The target was a DUF393 domain-containing protein from Betaproteobacteria, or possibly one domain of it: MSTTDTTASTVLYDGSCPLCTLEINQYKKITPDGKINWVDVSAAEFVPPMGQSKEALMQRFHVIKPNGDLVSGAAAFVHVWEQLPGWSRLASVAKFPGALDVMDFGYDKFLKIRPKIQNLFKKTPCA

The starting binder was a 120-residue nanobody: QVQLVESGGGLVQAGGSLRLSCAASGFTSGIFSTAWYRQAPGKQRELVAAIMRSGNTDYADFVKGRFTISRGNAKNTVYLQMNSLSVEDTAVYYCATTALTERGTMLAYWGQGTQVTVSS

Predicted structure:
């Protein structure tokens, strides 16, 4: 059986976004090899999964769980943290009532200023 | 090496049924979605049905409940059950998947196609 699914999650990130790339590179450094698939959705050859658009995937942080479920925003970050050494304790805090809502609120504010921050580095703004 | 092999095509009378199979091999990472497309002579290739790794399905409007996409128990085969076929369903049917490459990009992969011919 050469097509057996891996148990790895797939992180969909915007590699044209310098701030996003900086964060992803930090996660890559501490992630065991093969545990997470890191996919740059800005790549010219990238083909989104059926039912998704490249534009939508570039607007927010997305993760495809091993079961195929697509999550975005705070839930996607929490899913990644659960798989990083030492970060799982932080992910557990996100399970408290309302924590994800607070995290999504902060993330939504960050998304509004992200293009301005990216322009300070003379890079193409994130979509 | 990555392969998609379609089977189950052939000649069938209008009103009849066929079951197409798509067997996938050689993928080092999981397949994220599998779809059936079709292309009749002189027409553009069009989506027929798709199934996501999560199990969610999507169908083109022209299917109108006649076709069912499903995944086999071993998860390496995707089926398209086609019922109530008409001459308008005559086409080459292609299986396609979205999956990771070894370089960590996500691409679509296509099979060679299987001919379905519906006679009146």
């Amino acid at each position: 059986m050469s097509t057996t699914d891996t148990t790895a999650s797939t992180v969909l990130y915007d590699g044209s976004c310098p701030l996003c790339t900086l964060e992803i590179n930090q996660y890559k450094k501490i992630t065991p090899d093969g545990k997470i698939n890191w996919v740059d959705v800005s790549a010219a050859e990238f083909v989104p999964p059926m039912g998704q658009s490249k534009e939508a995937l570039m607007q927010r942080f997305h993760v495809i769980k091993p079961n195929g479920d697509l999550v975005s925003g705070a839930a996607a970050f929490v899913h990644v943290w659960e798989q990083l050494p030492g970060w799982s304790r932080l992910a557990s805090v996100a399970k408290f009532p309302g924590a994800l809502d607070v995290m999504d609120f902060g993330y939504d504010k960050f998304l509004k200023i992200r293009p301005k921050i990216q322009n300070l580095f003379k890079k193409t703004p994130c979509a | 090496q990555v392969q998609l092999v379609e089977s189950g095509g052939g000649l069938v009378q209008a009103g009849g049924s066929l079951r197409l199979s798509c067997a996938a091999s050689g993928f080092t990472s999981g397949i994220f979605s599998t779809a059936w497309y079709r292309q009749a002579p002189g027409k553009q290739r069009e989506l027929v049905a798709a199934i996501m790794r999560s199990g969610n399905t999507d169908y083109a409007d022209f299917v109108k409940g006649r076709f069912t996409i499903s995944r086999g128990n071993a998860k390496n085969t995707v089926y398209l059950q086609m019922n109530s076929l008409s001459v308008e369903d005559t086409a080459v049917y292609y299986c396609a998947t979205t999956a990771l490459t070894e370089r960590g990009t996500m691409l679509a992969y296509w099979g060679q196609g299987t001919q379905v011919t519906v006679s009146s």

The site comprised the target's N-terminal segment, the loop from Glu45 to Gly51, strand residues including Leu12, Asn37, Val39 and Ile64, and the stretch from Asn67 to Leu70. All structures and changes in binding were computed, and none was measured. Mutations were made in the nanobody, numbered sequentially rather than by an antibody scheme, and each round was compared with the baseline, the best design up to that point.

## Round 1

Ile31Asn in CDR1 was paired with Thr98Phe in CDR3. Neither original residue had assignable contacts, since the starting design could not be placed reliably on the target. The predicted effect was negative, and the pair was discarded. The variant also lacked a dependable pose, leaving no structural explanation.

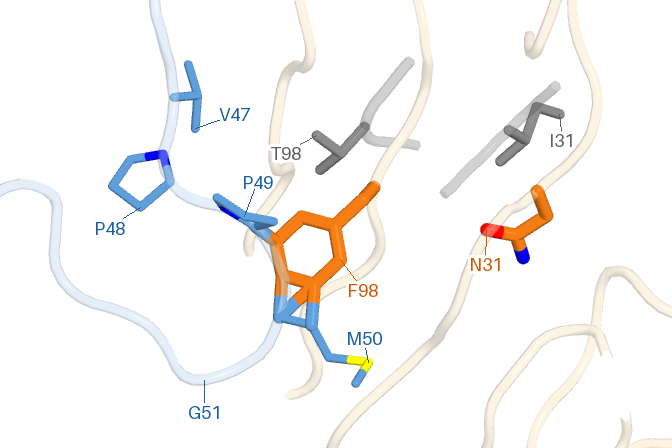
Ile31Asn and Thr98Phe with target Val47 to Gly51, showing old side chains in gray, new ones in orange and target residues in blue. Only one of the repeated predictions is pictured each time, with dashes for its possible hydrogen bonds; the text follows the consensus of the predictions, so the two can differ.

## Round 2

Phe32Ile and Ser33Asn changed adjacent CDR1 residues, again without defined contacts. The pair was computed to be favorable and became the baseline. A confident pose emerged, with Ile32 against target Pro49 and Ile64, while Asn33 met target Pro49 and Met50 and hydrogen-bonded to the Met50 backbone. A compact aliphatic side chain may have suited this nonpolar patch better than a ring, although neither mutation was tested alone.

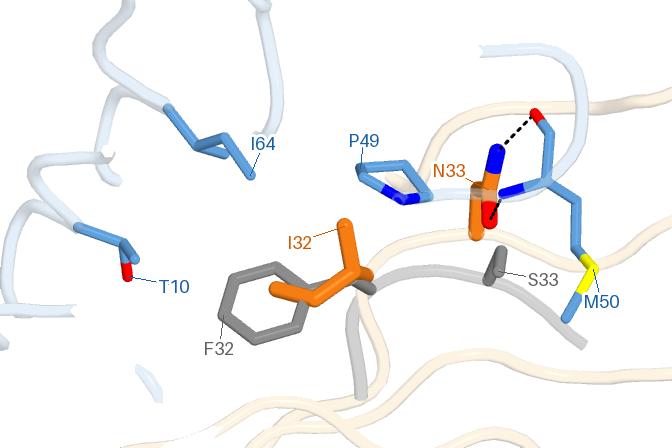
Phe32Ile and Ser33Asn with target Thr10, Pro49, Met50 and Ile64.

## Round 3

Ser54Thr in CDR2 accompanied Thr98Phe. Ser54 had contacted target Gly68 and hydrogen-bonded to Asp69; Thr98 had rested on target Pro49 and hydrogen-bonded to the backbone of Pro48 and Met50. The combination was predicted to be strongly deleterious. No reliable pose remained, plausibly because phenylalanine removed the hydroxyl and crowded the target loop, though Thr54 may have contributed.

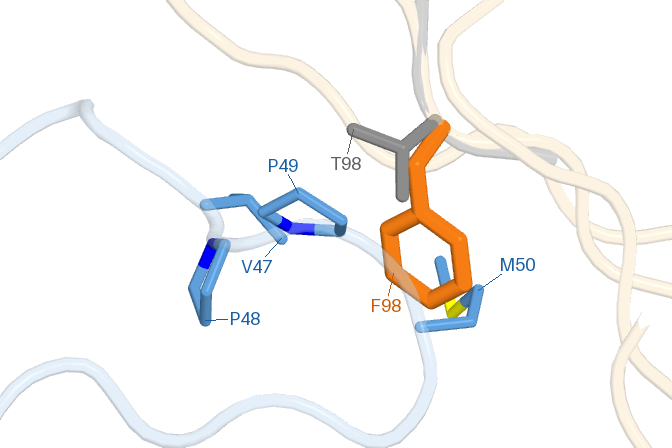
Thr98Phe, overlaid on the baseline pose, with target Val47 to Met50.

## Round 4

Gly30Ser and Leu107Lys altered two peripheral residues, Gly30 having grazed target Thr3 and Thr6, and Leu107 target Glu45 and Val47. Together they were expected to enhance affinity greatly, and both were kept. The new residues still made only glancing contact, but the backbone of binder Ser29 gained hydrogen bonds to target Thr6, as did binder Arg53, while binder Ala50 eased away from target Met50. The benefit may therefore have been indirect, through better seating of CDR1.

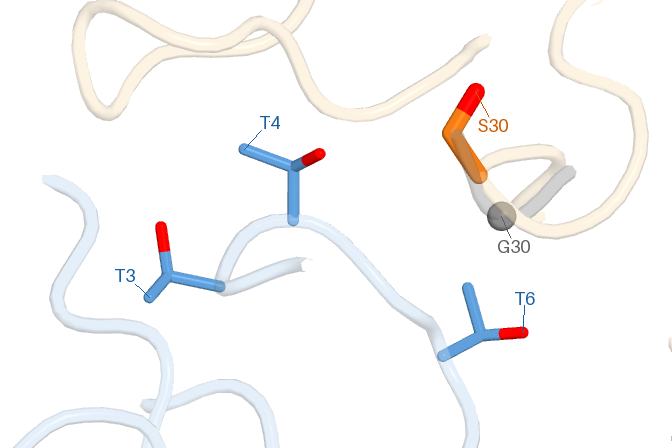
Gly30Ser with target Thr3, Thr4 and Thr6.

## Round 5

Arg53Asn was combined with Gly104Pro. Arg53 had lain against target Thr6 and Gly68, hydrogen-bonding to Thr6 and the Pro66 backbone, whereas Gly104 had only brushed target Trp38, Val39 and Asp40. The predicted effect was positive, and both mutations entered the baseline. Asn53 made little contact, but Pro104 packed against target Asn37 and Val39, and binder Arg103 formed a salt bridge with target Glu45. Proline may have stiffened CDR3 and added nonpolar surface, outweighing the lost bonds.

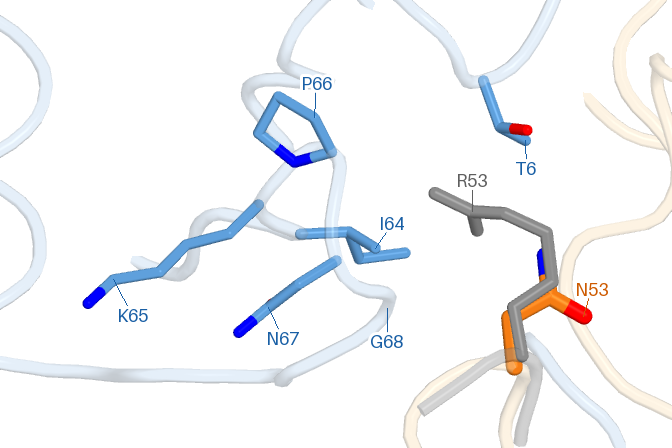
Arg53Asn with target Thr6 and Ile64 to Gly68.

## Round 6

Ala50Phe and Ser54Lys enlarged two CDR2 residues. Binder Ala50 had scarcely reached target Met50; Ser54 had touched target Gly68, hydrogen-bonded to Asp69 and shared a backbone hydrogen bond with Asn67. The pair was computed to be unfavorable. Phe50 contacted target Met50 and Gly51, but Lys54 lay on target Asn67 and Gly68 without either bond, and formed no salt bridge to Asp69. The extra packing apparently did not compensate.

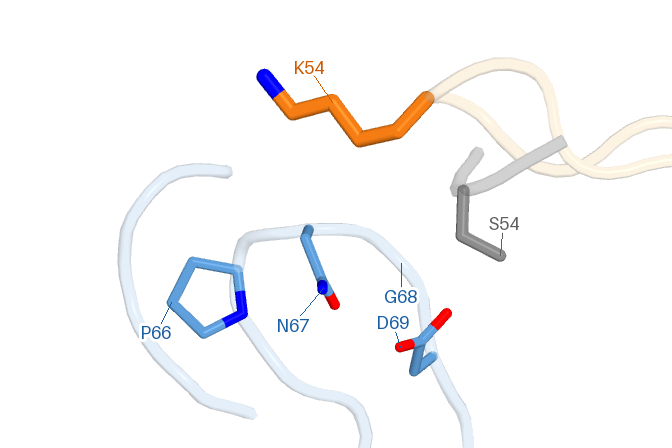
Ser54Lys with target Pro66 to Asp69.

## Round 7

Ser54Pro replaced the serine bonded to target Asn67 and Asp69, and Pro104Gly removed the ring resting on target Asn37 and Val39. These mutations were expected to reduce affinity sharply. Pro54 had no persistent contact, Gly104 merely skimmed the target, and binder Ser29 lost its bonds to target Thr6. Proline lacks both a hydroxyl and a backbone NH, which probably helped detach this part of CDR2.

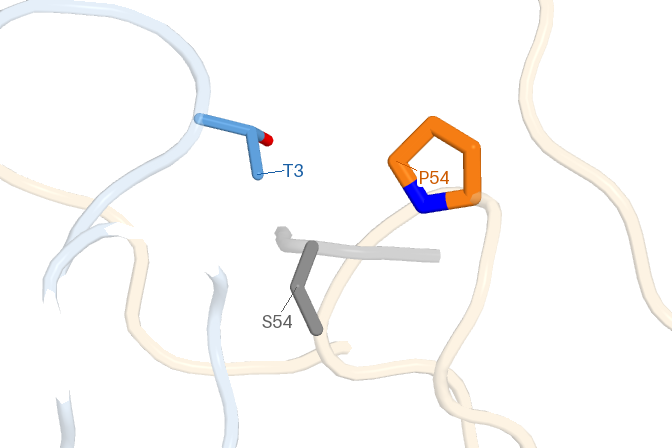
Ser54Pro with target Thr3, the baseline binder overlaid on the variant's pose.

## Round 8

Leu100Ile and Glu102Asp were made in CDR3, where Leu100 had packed against target Thr4 and Asp5, and Glu102 had lightly touched target Met1, Ser2 and Thr4. The predicted effect was strongly negative. Ile100 moved to target Thr10, Asp102 held no stable contact, and binder Ser29 and Thr98 lost their bonds to target Thr6 and packing on Pro48, respectively. Branching nearer the backbone at position 100 may have shifted the loop.

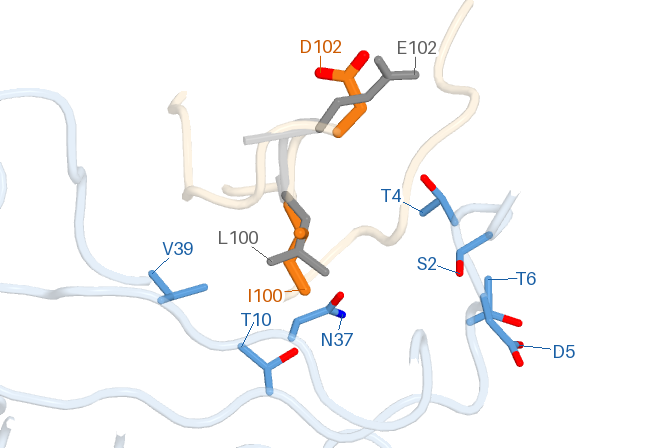
Leu100Ile and Glu102Asp with target residues including Ser2, Thr4, Asp5 and Thr10.

## Round 9

Lys107Tyr and Ala108Val changed the end of CDR3. Lys107 had grazed target Glu45 and Val47, and Ala108 target Val47 and Met50. The variant was computed to be highly unfavorable and could not be positioned with confidence. Such faint original contacts did not explain this, although a ring or branched side chain might have disturbed the loop's shape.

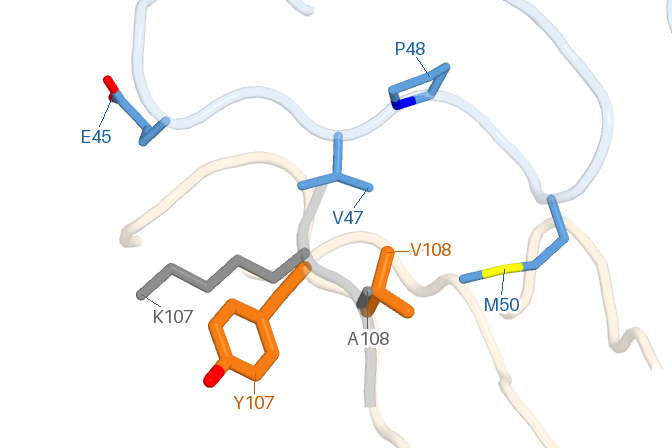
Lys107Tyr and Ala108Val, overlaid on the baseline pose, with target Glu45, Val47, Pro48 and Met50.

## Round 10

Asn33Ser and Pro104Gly restored two starting residues. Asn33 had engaged target Pro49 and Met50, and Pro104 target Asn37 and Val39. The double reversion was predicted to be markedly deleterious. Ser33 retained the packing and hydrogen bond of asparagine, whereas Gly104 made only slight contact, and binder Ser29 and Ser54 lost bonds to target Thr6 and Asn67, respectively. This suggested, without isolating it, that losing proline was the larger cost.

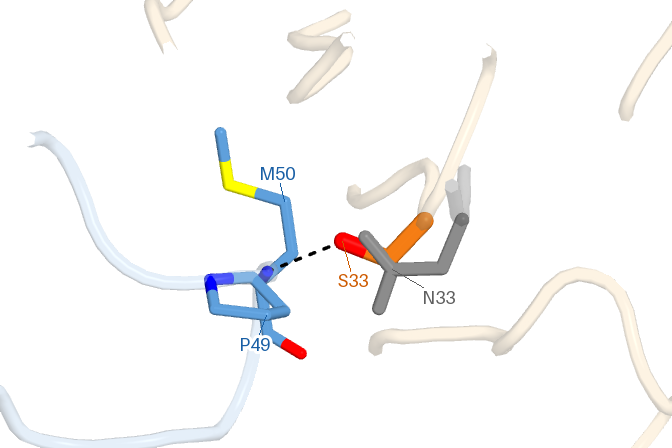
Asn33Ser with target Pro49 and Met50.

## Round 11

Leu100Ile was paired with Arg103Ser, changing the leucine on target Thr4 and Asp5 and the arginine bridged to target Glu45. A large reduction in affinity was expected. Ile100 again switched to target Thr10, and Ser103 had no lasting partner. Both the displaced packing and the missing charge pair probably contributed.

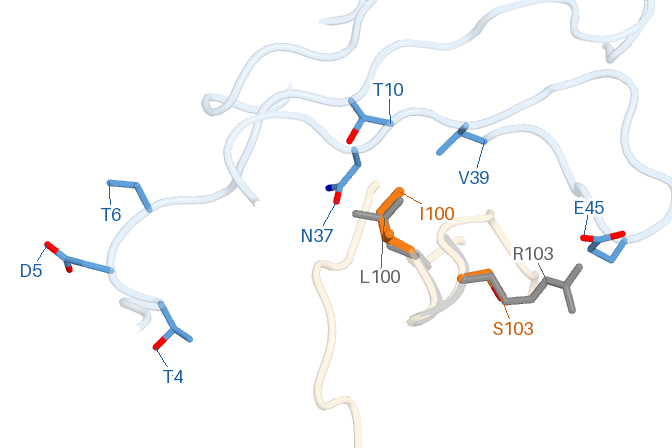
Leu100Ile and Arg103Ser with target residues including Thr4, Asp5, Thr10 and Glu45.

## Round 12

Leu100Arg and Glu102Tyr introduced larger side chains where Leu100 had met target Thr4 and Asp5 and Glu102 had brushed the target's N-terminus. The pair was computed to be strongly unfavorable. With no trustworthy pose, the cause was uncertain, but the added bulk or altered charge may have been hard to accommodate.

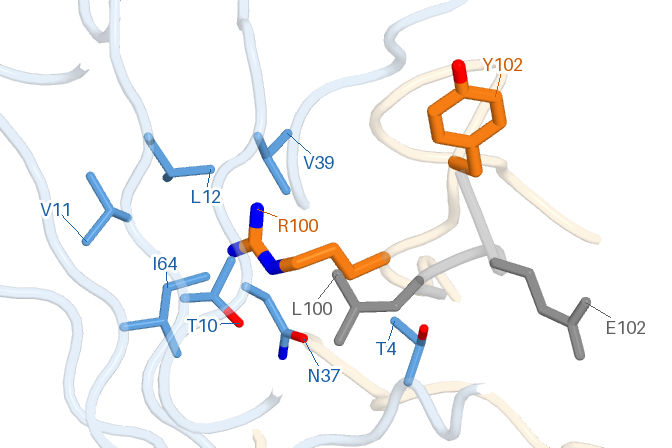
Leu100Arg and Glu102Tyr, overlaid on the baseline pose, with target residues including Thr4, Thr10, Leu12 and Asn37.

## Round 13

Ile32Val shortened the residue lying on target Pro49 and Ile64, and Leu100Ile reshaped the one on target Thr4 and Asp5. The predicted effect was large and negative. Val32 kept both partners, while Ile100 relocated to target Thr10 and binder Thr98 lost its packing on target Pro48. All three Ile100 variants shared these shifts, implicating side-chain shape at position 100, though each carried a second mutation.

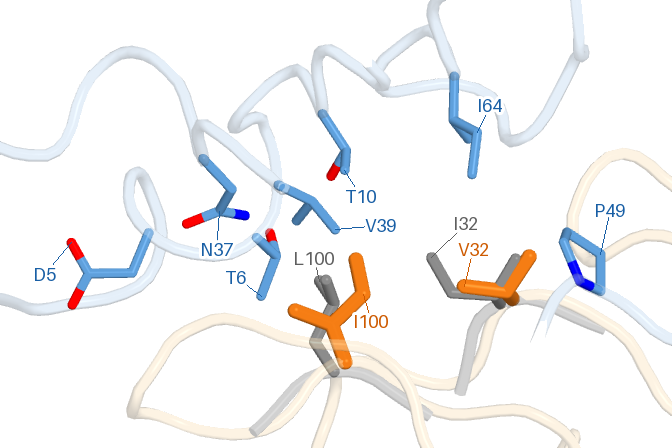
Ile32Val and Leu100Ile with target residues including Asp5, Thr10, Pro49 and Ile64.

## Round 14

Thr101Ile and Arg103Tyr replaced a threonine that had just reached target Thr4 and the arginine paired with target Glu45. The change was expected to reduce affinity. Ile101 stayed peripheral, and Tyr103 settled against target Asn37 and Trp38, hydrogen-bonding to the Trp38 backbone. These gains, and new framework contacts with target Gly51, seemingly failed to offset losses that included the salt bridge and the packing of binder Pro104 on target Val39.

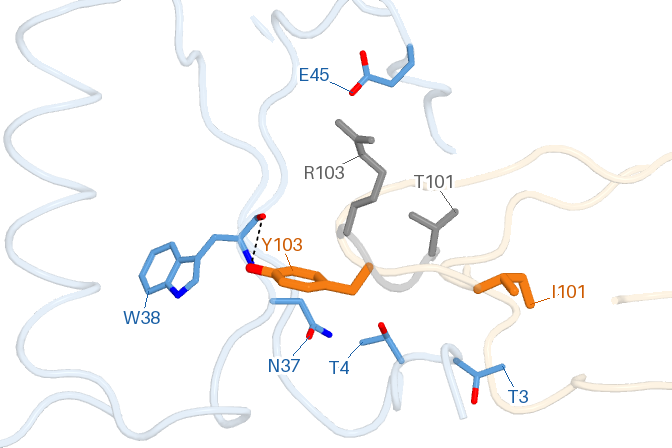
Thr101Ile and Arg103Tyr with target Thr3, Thr4, Asn37, Trp38 and Glu45.

## Round 15

Ile32Leu and Asn33Ala revisited CDR1, where Ile32 had contacted target Pro49 and Ile64, and Asn33 had hydrogen-bonded to the target Met50 backbone. The pair was predicted to be severely deleterious, and no well-defined complex resulted. Alanine cannot form a side-chain hydrogen bond, unlike asparagine or serine, and leucine may have fitted the patch poorly; either could have been responsible.

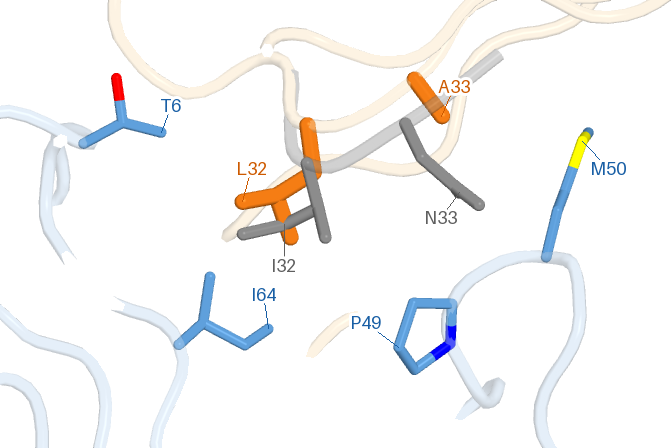
Ile32Leu and Asn33Ala with target Thr6, Pro49, Met50 and Ile64.

## Round 16

Ser54Tyr and Thr98Val changed two hydroxyl-bearing residues, Ser54 having bonded to target Asn67 and Asp69, and Thr98 to the backbone of target Pro48 and Met50. The outcome was computed to be very unfavorable. Tyr54 rested on target Asn67 and Gly68, and Val98 on target Pro48 to Met50, but neither made hydrogen bonds, and binder Ser29 lost its bonds to target Thr6. Packing alone appeared to be a poor substitute for these polar contacts.

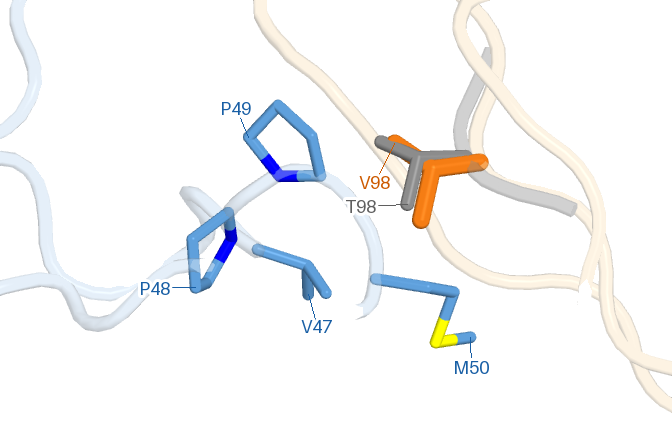
Thr98Val with target Val47 to Met50.

## Final design and target preferences

The best design was the baseline set in round 5, which carried Gly30Ser, Phe32Ile, Ser33Asn, Arg53Asn, Gly104Pro and Leu107Lys and was predicted to bind far better than the start: QVQLVESGGGLVQAGGSLRLSCAASGFTSSIINTAWYRQAPGKQRELVAAIMNSGNTDYADFVKGRFTISRGNAKNTVYLQMNSLSVEDTAVYYCATTALTERPTMKAYWGQGTQVTVSS

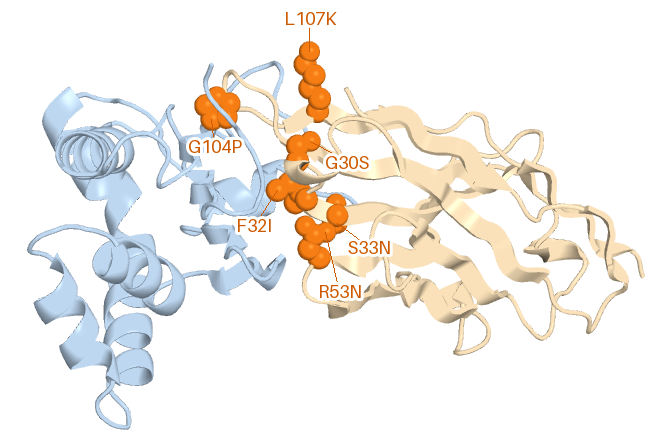
The final complex, with the target in pale blue, the binder in pale orange and side chains differing from the start as orange spheres.

The predictions favored a binder that surrounded the target's Glu45 to Met50 stretch with nonpolar surface while hydrogen-bonding to its backbone. Binder Ala35, Tyr37 and Ala96 packed around target Met50, and binder Met106 contacted target Leu12, Phe46 and Pro49 and paired with the Val47 backbone, although none of these was varied. Around this core, the preferred binder residues were a compact aliphatic at 32, a small hydrogen-bonding side chain at 33, serine at 54, threonine at 98, leucine at 100, arginine at 103 opposite target Glu45, and proline at 104. Backbone bonds from binder Ser29 to target Thr6 accompanied the best designs.

The predictions argued against trading the hydrogen bonds at binder positions 54 and 98 for packing, placing isoleucine or arginine at 100, returning to glycine at 104, or adding bulk at 107 and 108. Because mutations were always made in pairs, each single-position preference remained an inference.